The starting design is an 89-residue helical minibinder that lays its first two helices against 50S ribosomal protein L29 from Candidatus Nomurabacteria.

Target sequence: MKENNNIERNTNFDFKLPKSFKSTEDAEEFGKNATQKQIEVLKTRREQLLIEFQEEMKKSRNQKAANIATQAQFCREAFEAYEKKLKSIK

Starting binder: MEESKKKLKKLMNKYLEKAKKYLKELDEILEKTKDEELRKEIQKVQKKIMRLLYELVGSDDLEKIEKIFKKITKLFNDFIKKYKKRKKQ

A model of the two together, with the target as the first chain:
């Protein structure tokens, strides 16, 4: 159906998305200032990170996988911060 | 409710850091161990912890993440106890 190229091109077009988050504070700051489109990309990125987690786990790259899990959690914190901001605006 | 989300976030980050430390300690033992049966046991424990980490990150419930982390800690502690006993032989 839709090619992965469309998803990657959309991600490249929105190049304000950070490669990684340094902390909960960093993730929440990004989420509060993010656009809806950036948040949609972050939700997709979290899903992809969890797939990569399982792949690295299969390869016994446990430290790399654990770091991926941390990044997936930061992505969640970012889009939850965005959603909290939306509720306050109503 | 927002206080629960704040506490969950704090505990999640704490549990992830502790799990990473447990995995690092297991890696250090694995690096210095030549016994193939022990190496397989370490890798088996690491895999179990990693599966629980996957569940941990997907959880949005304080009680659930506490239960998952207790399992991670038990896996680590049970192995360390066995390892110390084996090393004395």
């Amino acid at each position: 159906m839709k090619e992965n190229n469309n998803i990657e091109r959309n991600t490249n077009f929105d190049f304000k998305l950070p490669k990684s988050f340094k902390s909960t504070e960093d993730a929440e700051e990004f989420g509060k200032n993010a656009t809806q489109k950036q948040i949609e990309v972050l939700k997709t990125r979290r899903e992809q990170l969890l797939i990569e987690f399982q792949e690295e786990m299969k390869k016994s790259r446990n430290q790399k996988a654990a770091n991926i899990a941390t990044q997936a959690q930061f992505c969640r914190e970012a889009f939850e911060a965005y959603e909290k901001k939306l509720k306050s605006i109503k | 409710m927002e206080e629960s989300k704040k506490k969950l976030k704090k505990l999640m980050n704490k549990y992830l850091e502790k799990a990473k430390k447990y995995l690092k300690e297991l890696d250090e033992i694995l690096e210095k161990t030549k016994d193939e049966e022990l190496r397989k046991e370490i890798q088996k424990v690491q895999k179990k912890i990693m599966r629980l980490l996957y569940e941990l990150v997907g959880s949005d419930d304080l009680e659930k993440i506490e239960k998952i982390f207790k399992k991670i800690t038990k896996l680590f502690n049970d192995f360390i106890k066995k390892y110390k006993k084996r090393k004395k032989q």

Binder helix 1 makes mostly polar contacts, running from target K84 past E28, E77 and Q73 to N67. Helix 2 covers a greasier patch around target F53 and M57, and the backbone at its end hydrogen-bonds to target R46 and R76.

Every structure and binding effect here is a model's prediction, and none has been measured. Each round mutates the template, meaning the best design so far.

## Round 1

Q: Imagine the binder with E2R, L23F, M50V and Y54P. How does its affinity compare? E2 forms a salt bridge with target K84, and L23 grazes the target. M50 packs against target F53, M57, N62 and A65, and Y54 against target L50, F53 and Q54.

A: Predicted affinity is lower, and the model cannot place the binder with confidence. Proline may disrupt helix 2 and R2 may repel target K84, but neither is tested alone.

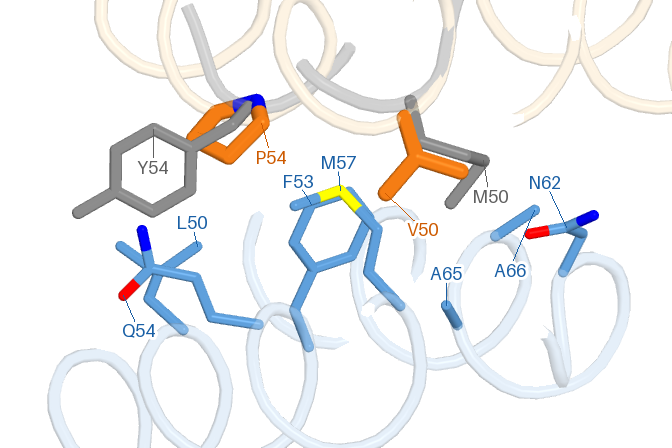
M50V and Y54P near target F53, Q54 and M57, laid onto the earlier pose, with old side chains gray, new ones orange and target residues blue. Dashes in these pictures mark polar contacts in a single prediction; some don't hold up in repeat predictions, and the text doesn't count them.

## Round 2

Q: Suppose we swap in D27K and M50I. Is that an upgrade? D27 only brushes target N62 and Q63, while M50 sits on the patch around target F53 and M57.

A: Yes, a large predicted upgrade, and both mutations enter the template. I50 keeps methionine's partners and adds target A66, while K27 makes no lasting contact. Binder L53 shifts from target F53 to A66, and binder Q46 loses its hold on N62. A more rigid hydrophobe may suit the patch, though the credit could be shared.

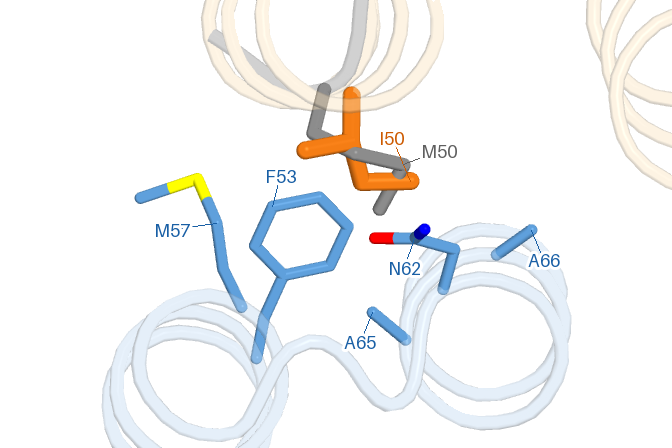
M50I among target F53, M57, N62, A65 and A66.

## Round 3

Q: What is the verdict on K9A, L16Y, K20L and D60N? K9 pairs with target E28, and L16 rests on Q73. K20 hydrogen-bonds to target N67 and T70, and D60 skims R76.

A: Strongly unfavourable in the prediction, with no reliable pose. Alanine and leucine cannot make the lysines' polar contacts, which is one plausible cause.

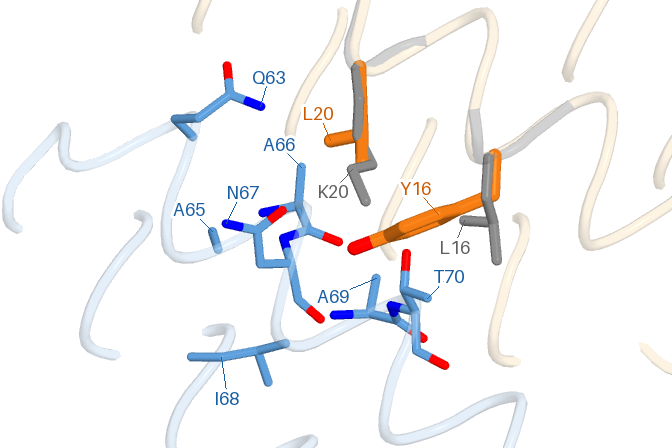
L16Y and K20L near target A66, N67 and T70, laid onto the earlier pose.

## Round 4

Q: Picture the template with only R51K. How does affinity compare? R51 leans on target M57.

A: Predicted affinity is higher, so K51 stays. The lysine keeps the charge but hardly reaches target M57, and the contacts do not explain the gain.

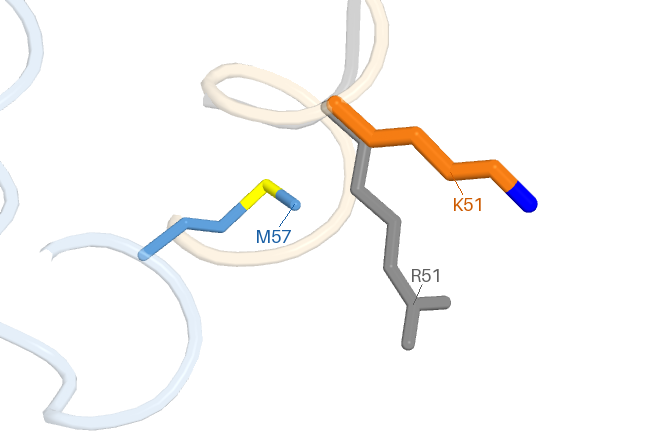
R51K beside target M57.

## Round 5

Q: Would L8F and K20V be an upgrade? L8 has no stable target contact. K20 lies against target A66 and hydrogen-bonds to N67 and T70.

A: No, a steep predicted downgrade, leaving no trustworthy pose. Valine is short and cannot replace those hydrogen bonds, although F8 may also contribute.

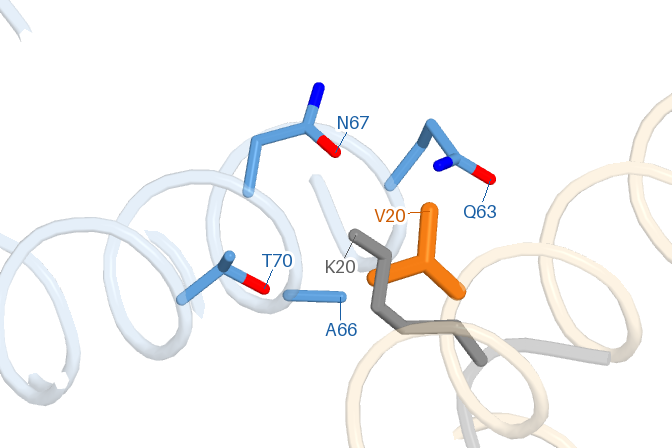
K20V near target Q63, A66, N67 and T70.

## Round 6

Q: How do I50R and S59A rate? I50 covers the patch at target F53 and M57, and the backbone of S59 hydrogen-bonds to target R76.

A: Very unfavourably: predicted binding drops sharply and the pose is uncertain. A charge on a largely nonpolar patch is the likelier culprit, since alanine still has the backbone group that S59 uses.

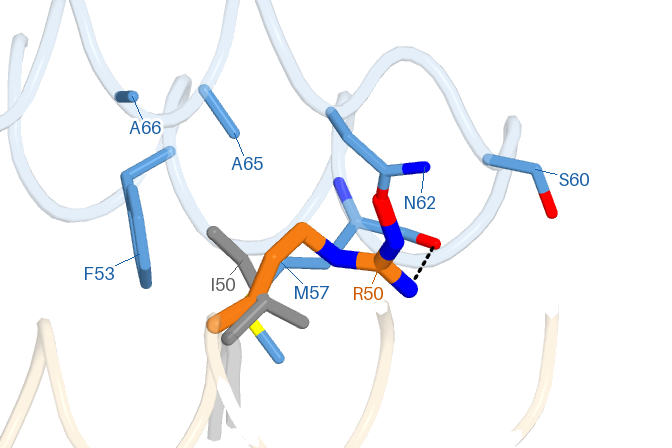
I50R near target F53, M57, N62 and A65.

## Round 7

Q: Imagine K9R alone. Where does affinity go? K9 touches target T24 and E77 and forms a salt bridge with E28.

A: Down, according to the model. R9 still touches target E77, but leaves T24 and trades E28 for a salt bridge with E80. In this template, that exchange appears not to pay.

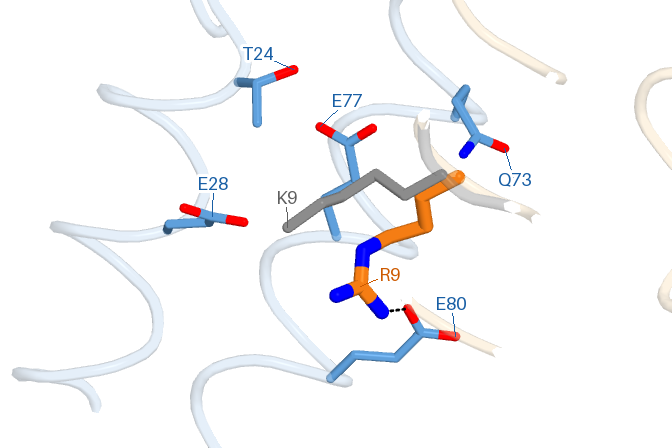
K9R among target T24, E28, E77 and E80.

## Round 8

Q: Suppose M12F goes in. Does binding improve? M12 packs against target Q73.

A: No, this is a major predicted downgrade, with no dependable pose. A rigid aromatic ring may be too bulky for the space beside target Q73.

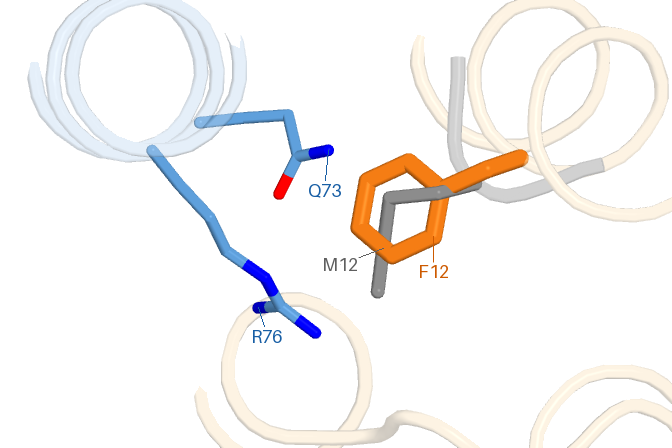
M12F near target Q73 and R76.

## Round 9

Q: What about L8I, N13T, Q46H and S59T? N13 hydrogen-bonds to target T24 and E77, and the S59 backbone to R76. Q46 grazes target N62, and L8 has no steady partner.

A: Predicted binding falls heavily, and the model finds no convincing placement. Threonine may be too short to bridge target T24 and E77, but the other mutations cloud the cause.

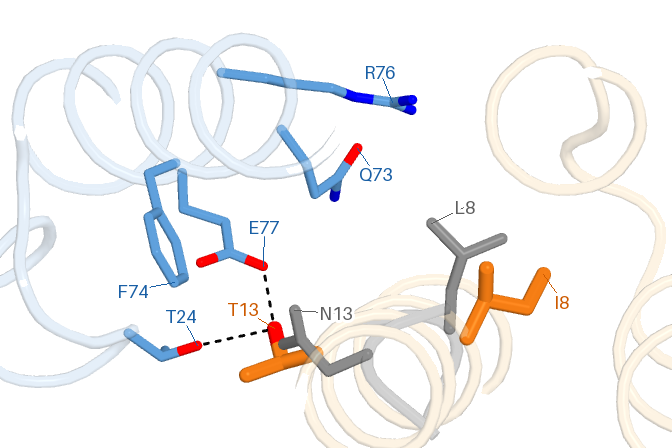
N13T and L8I near target T24, R76 and E77.

## Round 10

Q: How does a version with K20R, I50F, V57I and D60Q compare? K20 bonds to target N67 and T70, and I50 sits by F53 and M57. V57 packs against target A69 and Q73 while its backbone bonds to R46, and D60 brushes R76.

A: Its predicted affinity is far lower, and its pose is unresolved. Extra bulk at binder positions 50 and 57 could crowd helix 2 off the target.

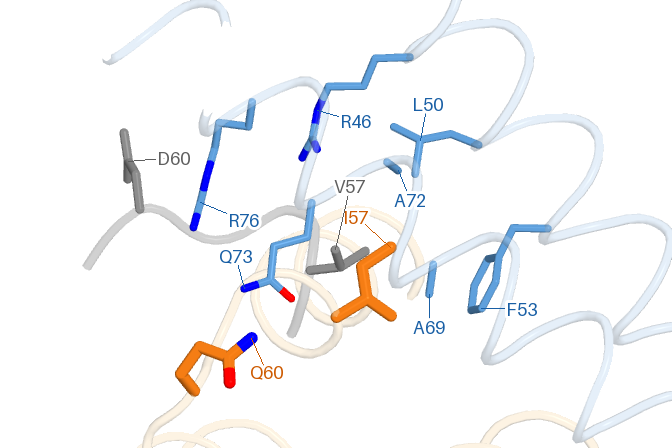
V57I and D60Q near target R46, A69, Q73 and R76.

## Round 11

Q: Are I50L and G58L an upgrade? I50 contacts target F53, M57, N62 and A65, while G58 makes only glancing contact with R46 and R76.

A: Yes, a predicted upgrade, and both carry forward. Binder L50 keeps the same partners, and L58 just skims target R46 and L50. Binder Q46 regains its hydrogen bond to target N62, and K51 settles on M57, while V57 leaves Q73. Leucine favours helices more than isoleucine or glycine does, so either mutation may steady helix 2.

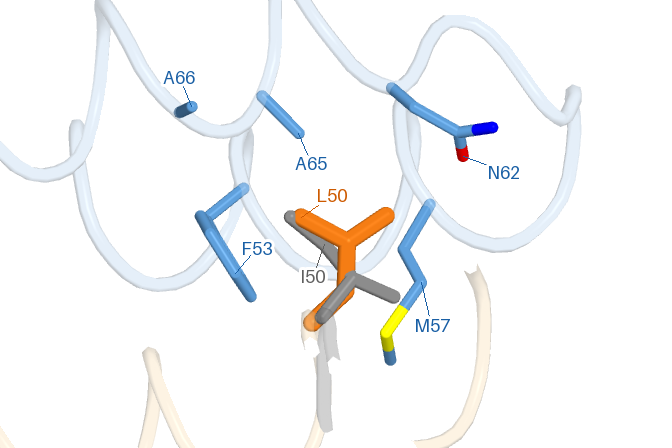
I50L among target F53, M57, N62 and A65.

## Round 12

Q: What is the verdict on K9P, E25K, L50K and K88G? K9 pairs with target E28, and binder L50 covers the patch at target F53 and M57. E25 and K88 have no consistent contacts.

A: Highly unfavourable for predicted binding, with no credible pose. Proline removes a salt bridge and may kink helix 1, while K50 puts charge on the greasy patch. Either might be enough.

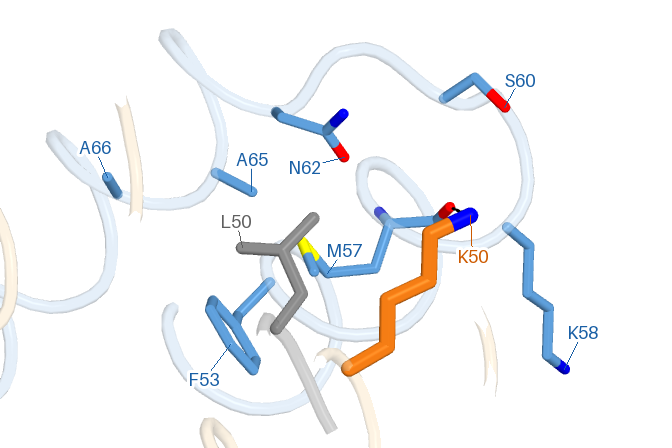
L50K near target F53, M57, N62 and A65.

## Round 13

Q: Imagine K9R, L16I, L58M and D60E together. How does affinity compare? K9 contacts target T24, E28 and E77, and L16 rests on Q73. L58 lightly touches target R46 and L50, as D60 does R76.

A: Predicted affinity is lower. Yet R9 bridges both target E28 and E80, I16 adds T70, and M58 packs against target L50, while E60 still only grazes R76. R9 does leave T24, but the contacts offer no clear explanation.

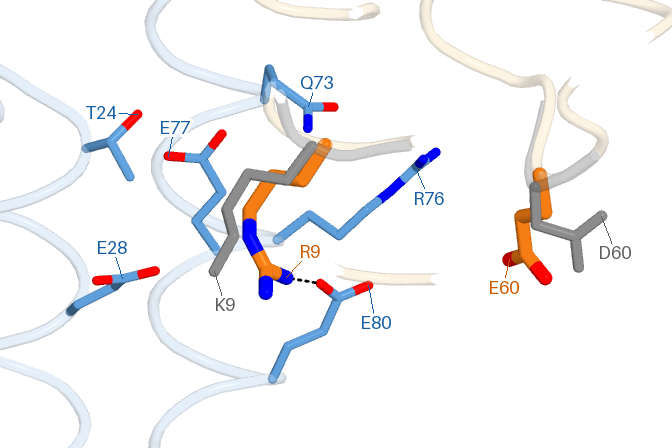
K9R and D60E near target E28, R76, E77 and E80.

## Round 14

Q: Suppose we swap in K9R, K27D, Q43K and Q46G. Is that an upgrade? K9 pairs with target E28, and Q46 hydrogen-bonds to N62. K27 and Q43 have no steady partners.

A: Yes, the model predicts an upgrade, and all of them join the template. R9 bridges target E28 and E80, and K43 stays unengaged. G46 largely lets go of target N62, but the restored D27 hydrogen-bonds to it and binder L23 packs against it. Binder K20 gains a backbone hydrogen bond with target Q63, and K47 bonds to the backbone of target K58.

Since R9 also appears in predicted losers, the gain may come from this rearrangement around N62, perhaps allowed by the room glycine leaves.

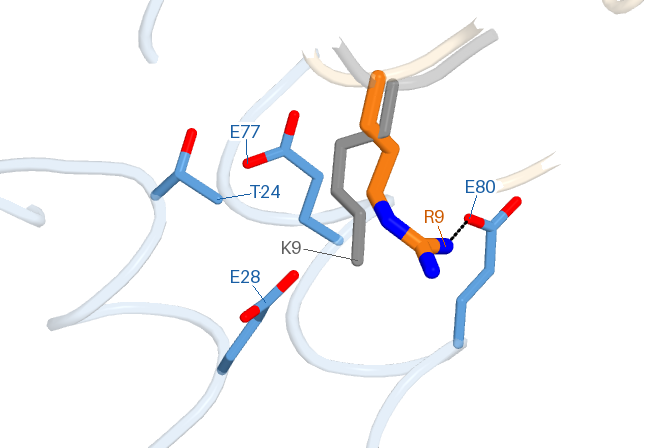
K9R among target T24, E28, E77 and E80.

## Round 15

Q: How do M12I, N13H, K20R and D60N rate? M12 touches target Q73, and N13 bonds to T24 and E77. K20 bonds to target Q63, N67 and T70, and D60 skims R76.

A: Neutral: predicted binding is about flat, so the template stands. I12 keeps target Q73, H13 and R20 preserve the hydrogen bonds and add packing, and N60 remains peripheral. Binder L53 slips off target F53 and A69, which may offset the additions.

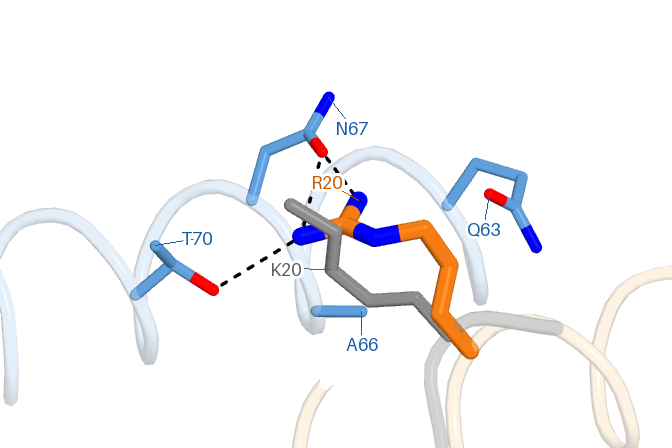
K20R near target Q63, A66, N67 and T70.

## Round 16

Q: Picture the template with just L8Q. How does affinity compare? L8 only grazes target R76.

A: Predicted affinity is roughly unchanged, and the template keeps L8. Q8 grazes the same residue, suggesting that this position contributes little to the interface.

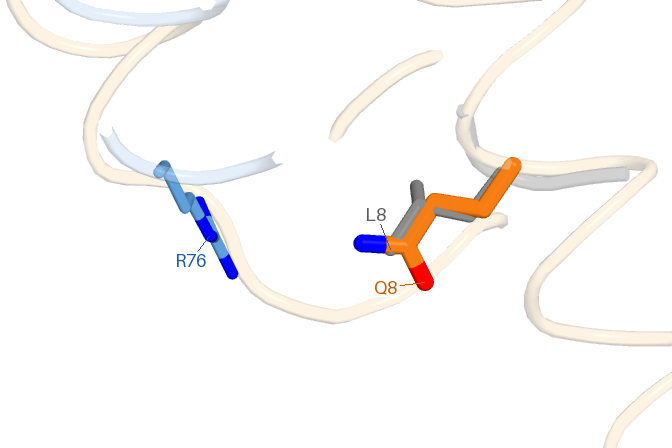
L8Q beside target R76.

## What this target wants

The best design is the one from round 14, which differs from the start by K9R, Q43K, Q46G, M50L, R51K and G58L. It has a confidently modelled interface and far better predicted binding.

Final binder: MEESKKKLRKLMNKYLEKAKKYLKELDEILEKTKDEELRKEIKKVGKKILKLLYELVLSDDLEKIEKIFKKITKLFNDFIKKYKKRKKQ

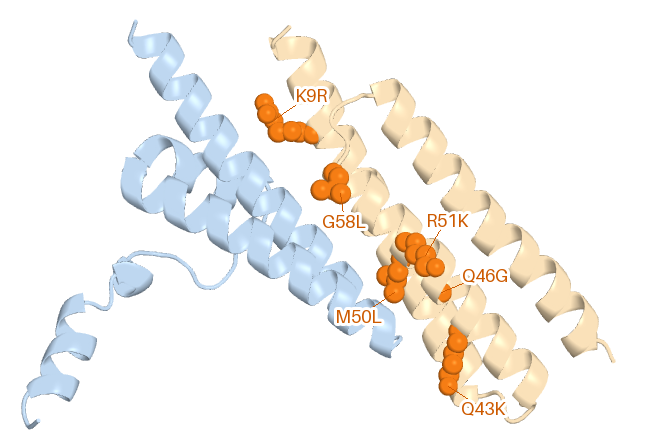
The whole final complex, with the target pale blue, the binder pale orange and side chains that differ from the start as orange spheres.

On helix 2, the predictions favour a medium-sized aliphatic residue, leucine or isoleucine, at binder position 50, against target F53 and M57. Binder L53, Y54 and V57 extend that packing, and the backbone at 57 and 59 engages target R46 and R76. Lysine is preferred to arginine at binder 51.

On helix 1, they favour polar partners. Binder 9 suits a positive charge near target E28, with the choice of lysine or arginine depending on context. Binder 13 suits asparagine or histidine for target T24 and E77, and binder 20 suits lysine or arginine for target N67 and T70. The best design also pairs binder E2 with target K84 and D27 with target N62.

The clearest thing to avoid is phenylalanine at binder 12, where methionine or isoleucine appears to fit. Charged or aromatic residues at 50, hydrophobes at 20 and prolines in the contact helices also look risky, though these are only tested alongside other mutations.